Researcher: This site mixes exposed hydrophobic side chains with charged ones, so a binder must cover greasy patches without stranding a charge. The target is a DUF302 domain-containing protein from Gammaproteobacteria.

Target sequence: MIYKKQTAKSVTTAFEAMQAAVKAHGFGVLHTYDFKQTLADKGFPLAHGCIVMEVCNPKQASEVLAMDMALNMALPCRVSIYEQDGTTWIGMVPPTEQLSLISGDERIAEAARGVEAAMKEMIDEAA

Starting minibinder: MSEEEREERIIEALARIYGDSPAFWAFALSNARFLGFSEEEIDEIEDEGIAEVARSGEEFSIANAAKAMLRLANRLYRERNS

Computed backbone of the complex, before any changes:
Amino acid sequence: MIYKKQTAKSVTTAFEAMQAAVKAHGFGVLHTYDFKQTLADKGFPLAHGCIVMEVCNPKQASEVLAMDMALNMALPCRVSIYEQDGTTWIGMVPPTEQLSLISGDERIAEAARGVEAAMKEMIDEAA
Amino acid sequence: MSEEEREERIIEALARIYGDSPAFWAFALSNARFLGFSEEEIDEIEDEGIAEVARSGEEFSIANAAKAMLRLANRLYRERNS
Repeated sequence: MIYKKQTAKSVTTAFEAMQAAVKAHGFGVLHTYDFKQTLADKGFPLAHGCIVMEVCNPKQASEVLAMDMALNMALPCRVSIYEQDGTTWIGMVPPTEQLSLISGDERIAEAARGVEAAMKEMIDEAA
Repeated sequence: MSEEEREERIIEALARIYGDSPAFWAFALSNARFLGFSEEEIDEIEDEGIAEVARSGEEFSIANAAKAMLRLANRLYRERNS
């Protein structure tokens, strides 16, 4: 299920707070998508703002990919910052759920739980 | 089960989780980038994924486009590394 927190911040302000939280936790932001603009440019306008952030600890990512390259379909971790019914939300599909679709290996599950805990802290701080 | 069959099962499972969320479209682009495709190649994968849904006769949706992009990126990756 989705882990999410609402915030009184705008999408833009929540995004800035999330960037700070990611950096404070020693993670990196690999790429950011502004989907309202992206989909509008492709002819598919969205009514509501949506920013997606790719968040990664590169060392951990490389370690799990060495075990099973199919895990590329669950990496890097992604956080969404979006509007719904006038409310801003910060949320993610938990890493444990995504990686379990691909692997039952306990070493991978343990790594996923660690990333998930850090991501929840980042989201809680930014919200 | 072949690698292709495993990939397709993973793609369909992701579609059930994400549905028509814009995050699924982001997921497909992010996957292509993570596989090492350049920004130009990612734009091509995006455009071809959209075109594939149009050619298939399926109703367009974020989910259908994201799945098409994922299938294409992973097929190209296998071809490049075969």

Modeller: Every structure and binding effect here is a computed best guess, not a measurement. Each mutant is compared with its parent, the best design so far. Mutations are in the binder, and the residues they touch are the target's.

Researcher: Binder Asn31 hydrogen-bonds to target Asn72, while binder Asn74 grazes Asn72 and Met73. Do Asn31 to Glu and Asn74 to His together give better affinity?

Modeller: Yes, better predicted affinity, and this becomes the parent. Glu31 gives up the hydrogen bonds, while His74 packs on Met73. Covering that methionine may help, but neither mutation can be credited alone.

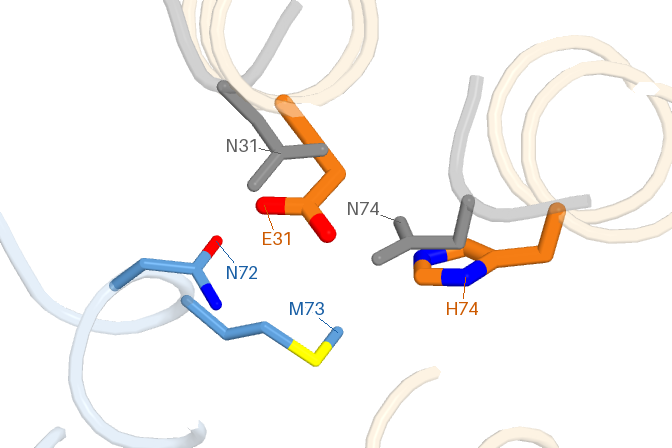
Asn31 to Glu and Asn74 to His near target Asn72 and Met73, with old side chains gray, new ones orange and target residues blue. Throughout, dashed lines are the polar contacts of just the one model drawn; the description keeps to bonds found in a majority of the models.

Researcher: Ser30, in the second helix, hydrogen-bonds to Glu54 and Arg78. How does Ser30 to Asn alter the interaction?

Modeller: It is predicted to stay about the same, so the parent stands. Asn30 keeps the bond to Arg78 and simply packs on Glu54, suggesting that the Glu54 bond is dispensable.

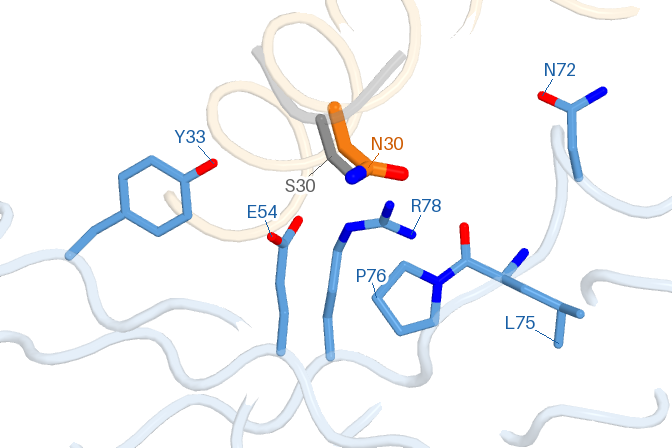
Ser30 to Asn beside target Glu54 and Arg78.

Researcher: Glu31 only brushes Asn72 and Met73. Is binding preserved, improved or reduced following Glu31 to His?

Modeller: Reduced, in the prediction. The mutant has no reliable placement, and such light parent contacts don't explain the loss.

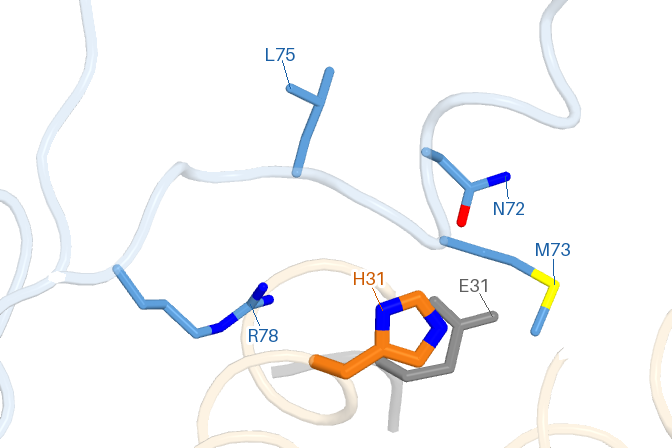
Glu31 to His near target Asn72, Met73 and Arg78.

Researcher: Ser21, in a loop, hardly reaches Ser80. Say we make Ser21 to Asn: gain, loss or no real change?

Modeller: No real change is expected. Asn21 hydrogen-bonds to Ser80, but such a bond may only replace one with water.

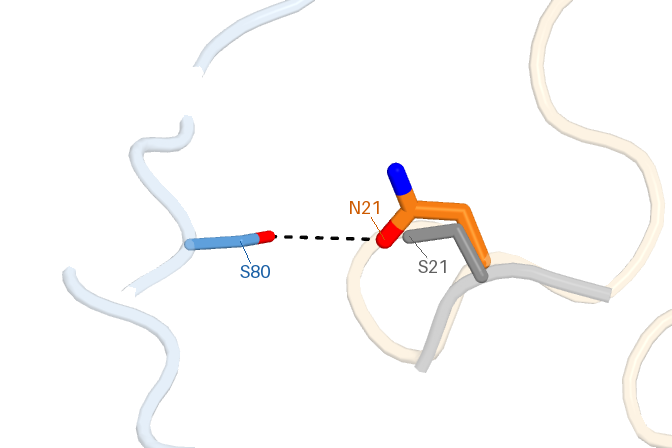
Ser21 to Asn beside target Ser80.

Researcher: Arg6 hydrogen-bonds to the Ile102 backbone, Phe34 packs on Met69 and Asn72, and Glu46 forms a salt bridge with Lys42. Do Arg6 to Glu, Phe34 to Leu and Glu46 to Asp improve affinity?

Modeller: No, predicted affinity is poorer, and the binder's position is uncertain. The charge reversal, the lost ring or the shorter acid could each be responsible.

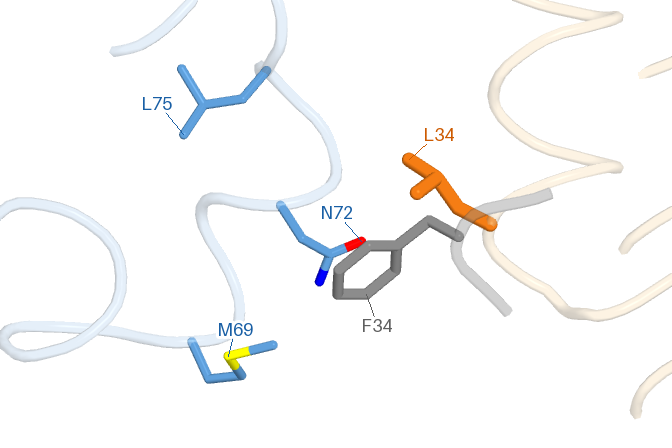
Phe34 to Leu near target Met69, Asn72 and Leu75.

Researcher: Phe60, in a loop, rests against Phe44. What does Phe60 to Arg do to the interaction?

Modeller: The modelled interaction is enhanced, making this the parent. Arg60 packs on Gly43 and Phe44 and hydrogen-bonds to the backbone of Lys42 and Gly43. Arginine probably suits this spot because its stem supplies packing while its tip donates bonds that phenylalanine cannot. Binder Trp25 also gains contact with Lys42 and Phe44.

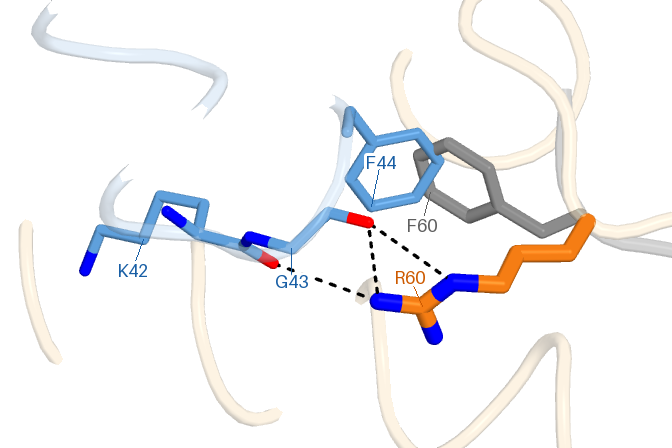
Phe60 to Arg beside target Lys42, Gly43 and Phe44.

Researcher: Back at Ser21, just within reach of Ser80, is binding preserved, improved or reduced by Ser21 to Tyr?

Modeller: Preserved, as computed. Tyr21 packs on Ile2, while binder Asp43 loses its salt bridge to Lys42. With Ser, Asn and Tyr all comparable, this position seems permissive.

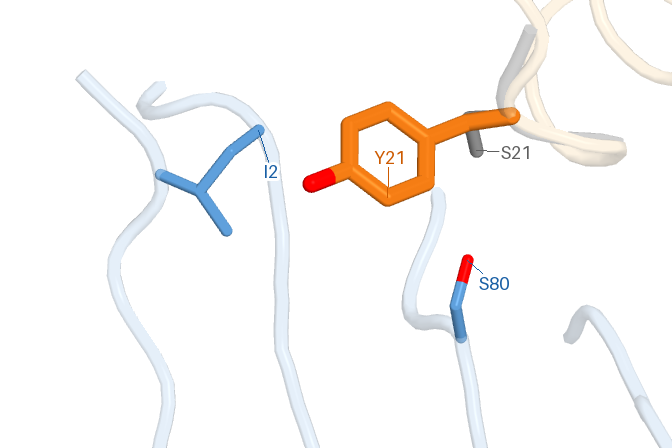
Ser21 to Tyr near target Ile2 and Ser80.

Researcher: Trp25, in the second helix, contacts Phe35, Leu39, Lys42 and Phe44. With Trp25 to Asp, is there a gain, a loss or little change?

Modeller: A large predicted loss, with no dependable binding arrangement. A short carboxylate presumably cannot replace a broad ring on this mostly hydrophobic patch, even with a lysine nearby.

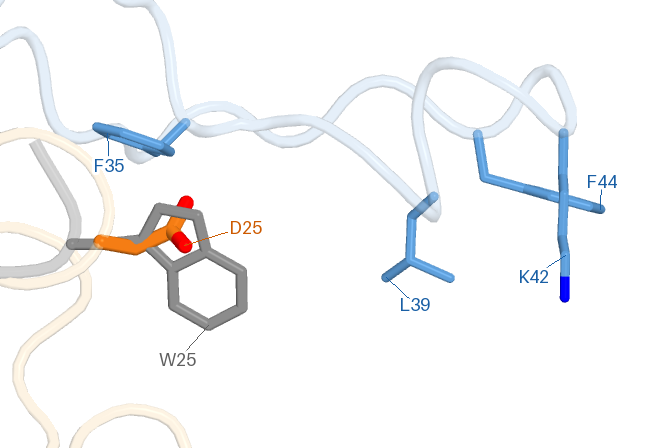
Trp25 to Asp among target Phe35, Leu39, Lys42 and Phe44.

Researcher: Arg6 bonds to the Ile102 backbone, Ile17 packs on Val93 and Leu101, and Asp47 pairs with Lys42. Do Arg6 to Leu, Ile17 to Phe and Asp47 to Asn raise affinity?

Modeller: No, it is predicted to fall. Leu6 makes no lasting contact, Phe17 adds Glu97, and Asn47 trades the salt bridge for a hydrogen bond. The weakened polar contacts may matter, but their effects aren't separable.

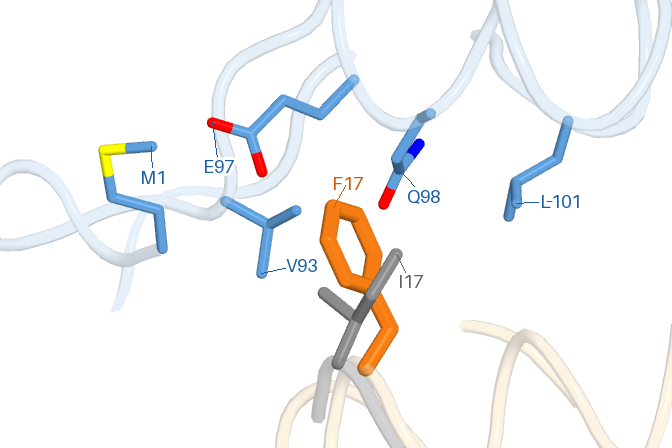
Ile17 to Phe near target Val93, Glu97 and Leu101.

Researcher: From those same parent contacts, how do Ile17 to Val and Asp47 to His alter the interaction?

Modeller: They leave it essentially unaltered in the prediction, so neither is kept. Val17 still reaches Val93 and Leu101. His47 lets go of Lys42, as does binder Asp43, suggesting that the lysine doesn't need every acidic partner.

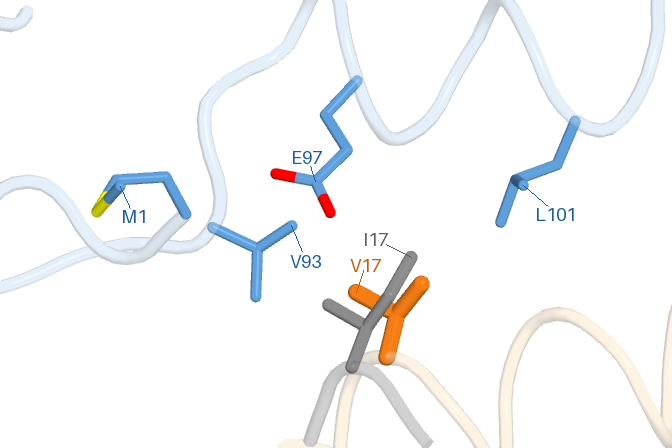
Ile17 to Val near target Val93 and Leu101.

Researcher: Ile10 packs on Met73 and Ile102, Tyr18 on Val93 and Gln98, and Ile50 on Lys42 and Phe44. Tyr18 also hydrogen-bonds to Gln98. How does binding fare with Ile10 to Lys, Tyr18 to Trp and Ile50 to Val?

Modeller: Predicted binding is reduced. Lys10 only skims Ile102, Trp18 reaches Arg78 but loses the hydrogen bond, and Val50 retains just Phe44. Putting a charge by hydrophobic residues is one plausible cause among several.

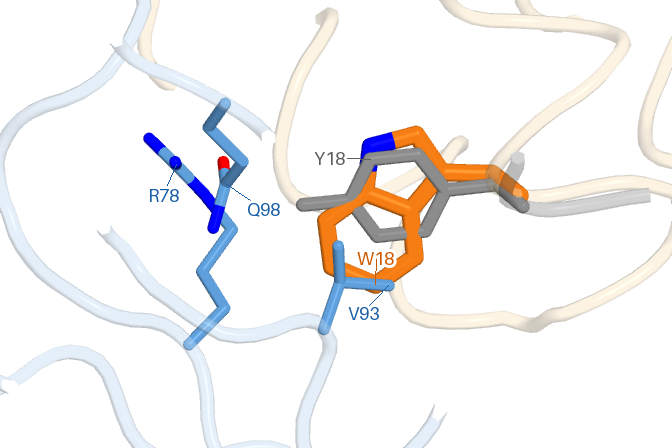
Tyr18 to Trp near target Arg78, Val93 and Gln98.

Researcher: Pro22 sits against Phe35, Leu39, Leu46 and Cys50, Glu31 grazes Asn72 and Met73, and Ile62 touches Leu39. Suppose we make Pro22 to Trp, Glu31 to Trp and Ile62 to Val: gain, loss or neither?

Modeller: A large computed loss. Trp22 adds Phe44 and Trp31 packs on Met73, while Val62 loses steady contact. The bulky rings may disturb the fit, though no single mutation can be blamed.

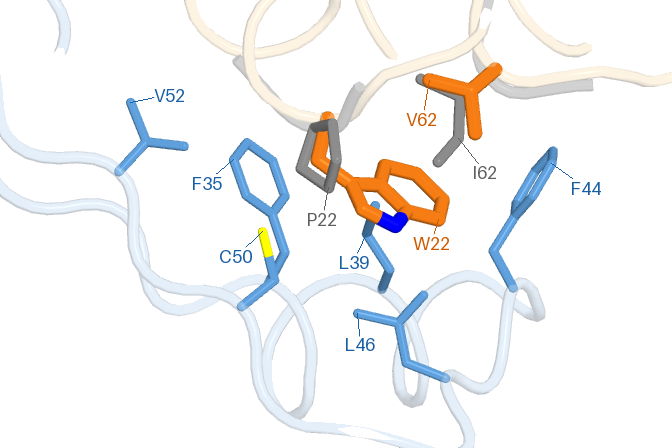
Pro22 to Trp and Ile62 to Val near target Phe35, Leu39, Phe44, Leu46 and Cys50.

Researcher: Phe27, in the second helix, packs on Met73 and Arg78. Does Phe27 to Val give better affinity than the parent's?

Modeller: Yes, far better predicted affinity, and it is carried forward. Val27 keeps only Arg78. Within the binder, Leu14 switches from target Leu101 to Met73, Leu29 reaches Phe35, and Glu31 hydrogen-bonds to Asn72. Removing the ring may let its neighbours settle more closely.

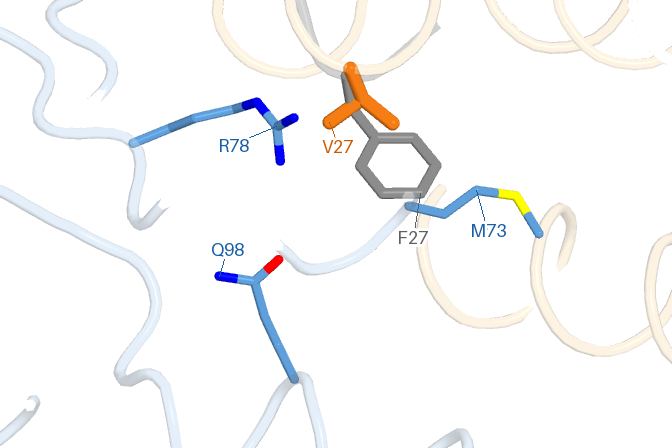
Phe27 to Val near target Met73 and Arg78.

Researcher: Ile10 and Leu14 now share Met73, and Arg60 bonds to the Lys42 and Gly43 backbone. How do Ile10 to Phe, Leu14 to Ile and Arg60 to Lys change the interaction?

Modeller: The modelled interaction is diminished. Phe10 adds Ala70 and Ile14 adds Gln98, but Lys60 bonds only to Gly43. Either the lost bond or altered packing could account for it.

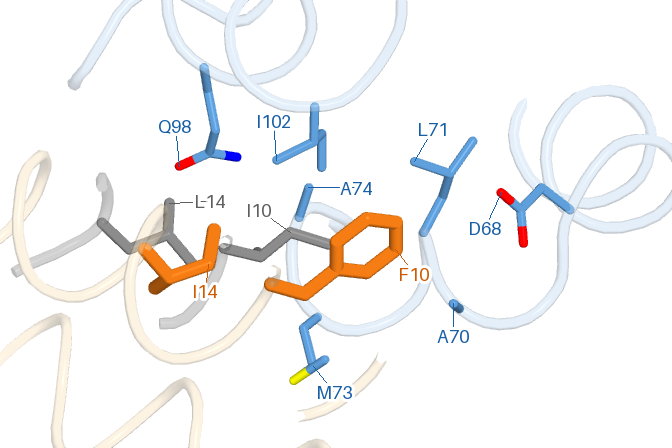
Ile10 to Phe and Leu14 to Ile near target Ala70, Met73, Gln98 and Ile102.

Researcher: Ala13, in the first helix, packs on Leu101. Is binding preserved, improved or reduced after Ala13 to Leu?

Modeller: It is expected to be preserved, and the parent stays. Leu13 scarcely meets Leu101, so its extra bulk apparently adds little useful packing.

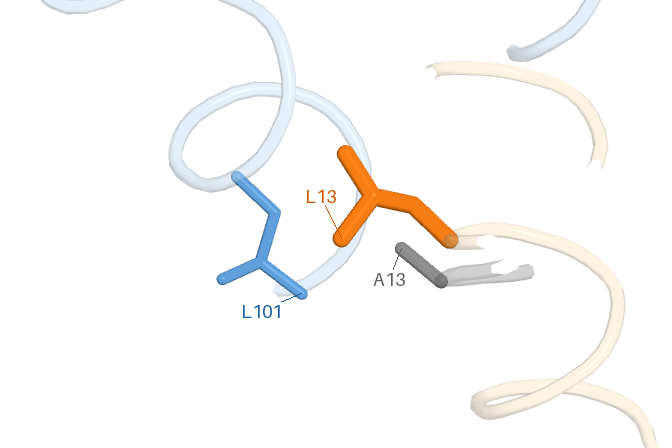
Ala13 to Leu beside target Leu101.

Researcher: Ser30 hydrogen-bonds to Arg78, Asp43 pairs with Lys42, and Leu70 brushes Met73. Say we make Ser30 to Gly, Asp43 to Glu and Leu70 to Met: gain, loss or no real change?

Modeller: A predicted gain, so all three are kept. Gly30 lies lightly against Tyr33, Glu54 and Arg78, Glu43 keeps the salt bridge, and Met70 has no stable target contact. These contacts don't explain the gain.

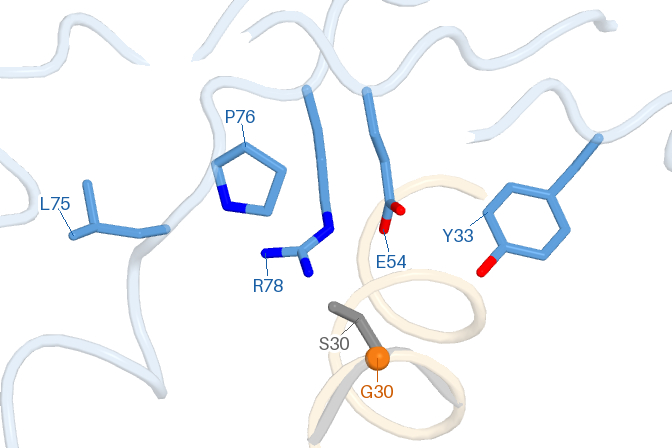
Ser30 to Gly near target Tyr33, Glu54 and Arg78.

Researcher: Which design comes out best overall?

Modeller: That mutant, which is predicted to bind far better than the start, with a confidently modelled interface. It carries Phe27 to Val, Ser30 to Gly, Asn31 to Glu, Asp43 to Glu, Phe60 to Arg, Leu70 to Met and Asn74 to His.

Final sequence: MSEEEREERIIEALARIYGDSPAFWAVALGEARFLGFSEEEIEEIEDEGIAEVARSGEERSIANAAKAMMRLAHRLYRERNS

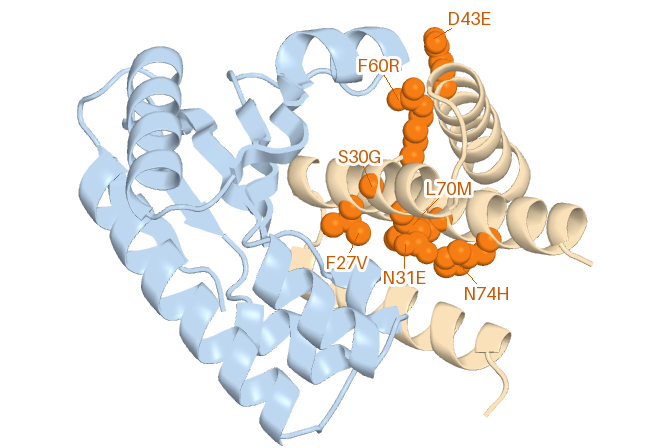
The final complex, with the target pale blue, the binder pale orange and side chains that differ from the start as orange spheres.

Researcher: What does this target want from a binder?

Modeller: The predictions favor a broad aromatic at binder position 25, covering target Phe35, Leu39 and Phe44, and a compact hydrophobic residue at 27, beside target Arg78. They favor arginine at binder position 60, bonding to the backbone of target Lys42 and Gly43. The best design also keeps binder Ile10, Leu14, Ile17 and Tyr18 along target Met73, Val93, Gln98 and Ile102, with acids around target Lys42.

In the binder, the predictions argue against Asp at 25, Phe at 27 and His at 31. Replacing Arg6, Ile10 or Pro22 looks risky too, though that evidence comes only from combined mutations. Larger side chains at 13 and 21 bring no predicted benefit.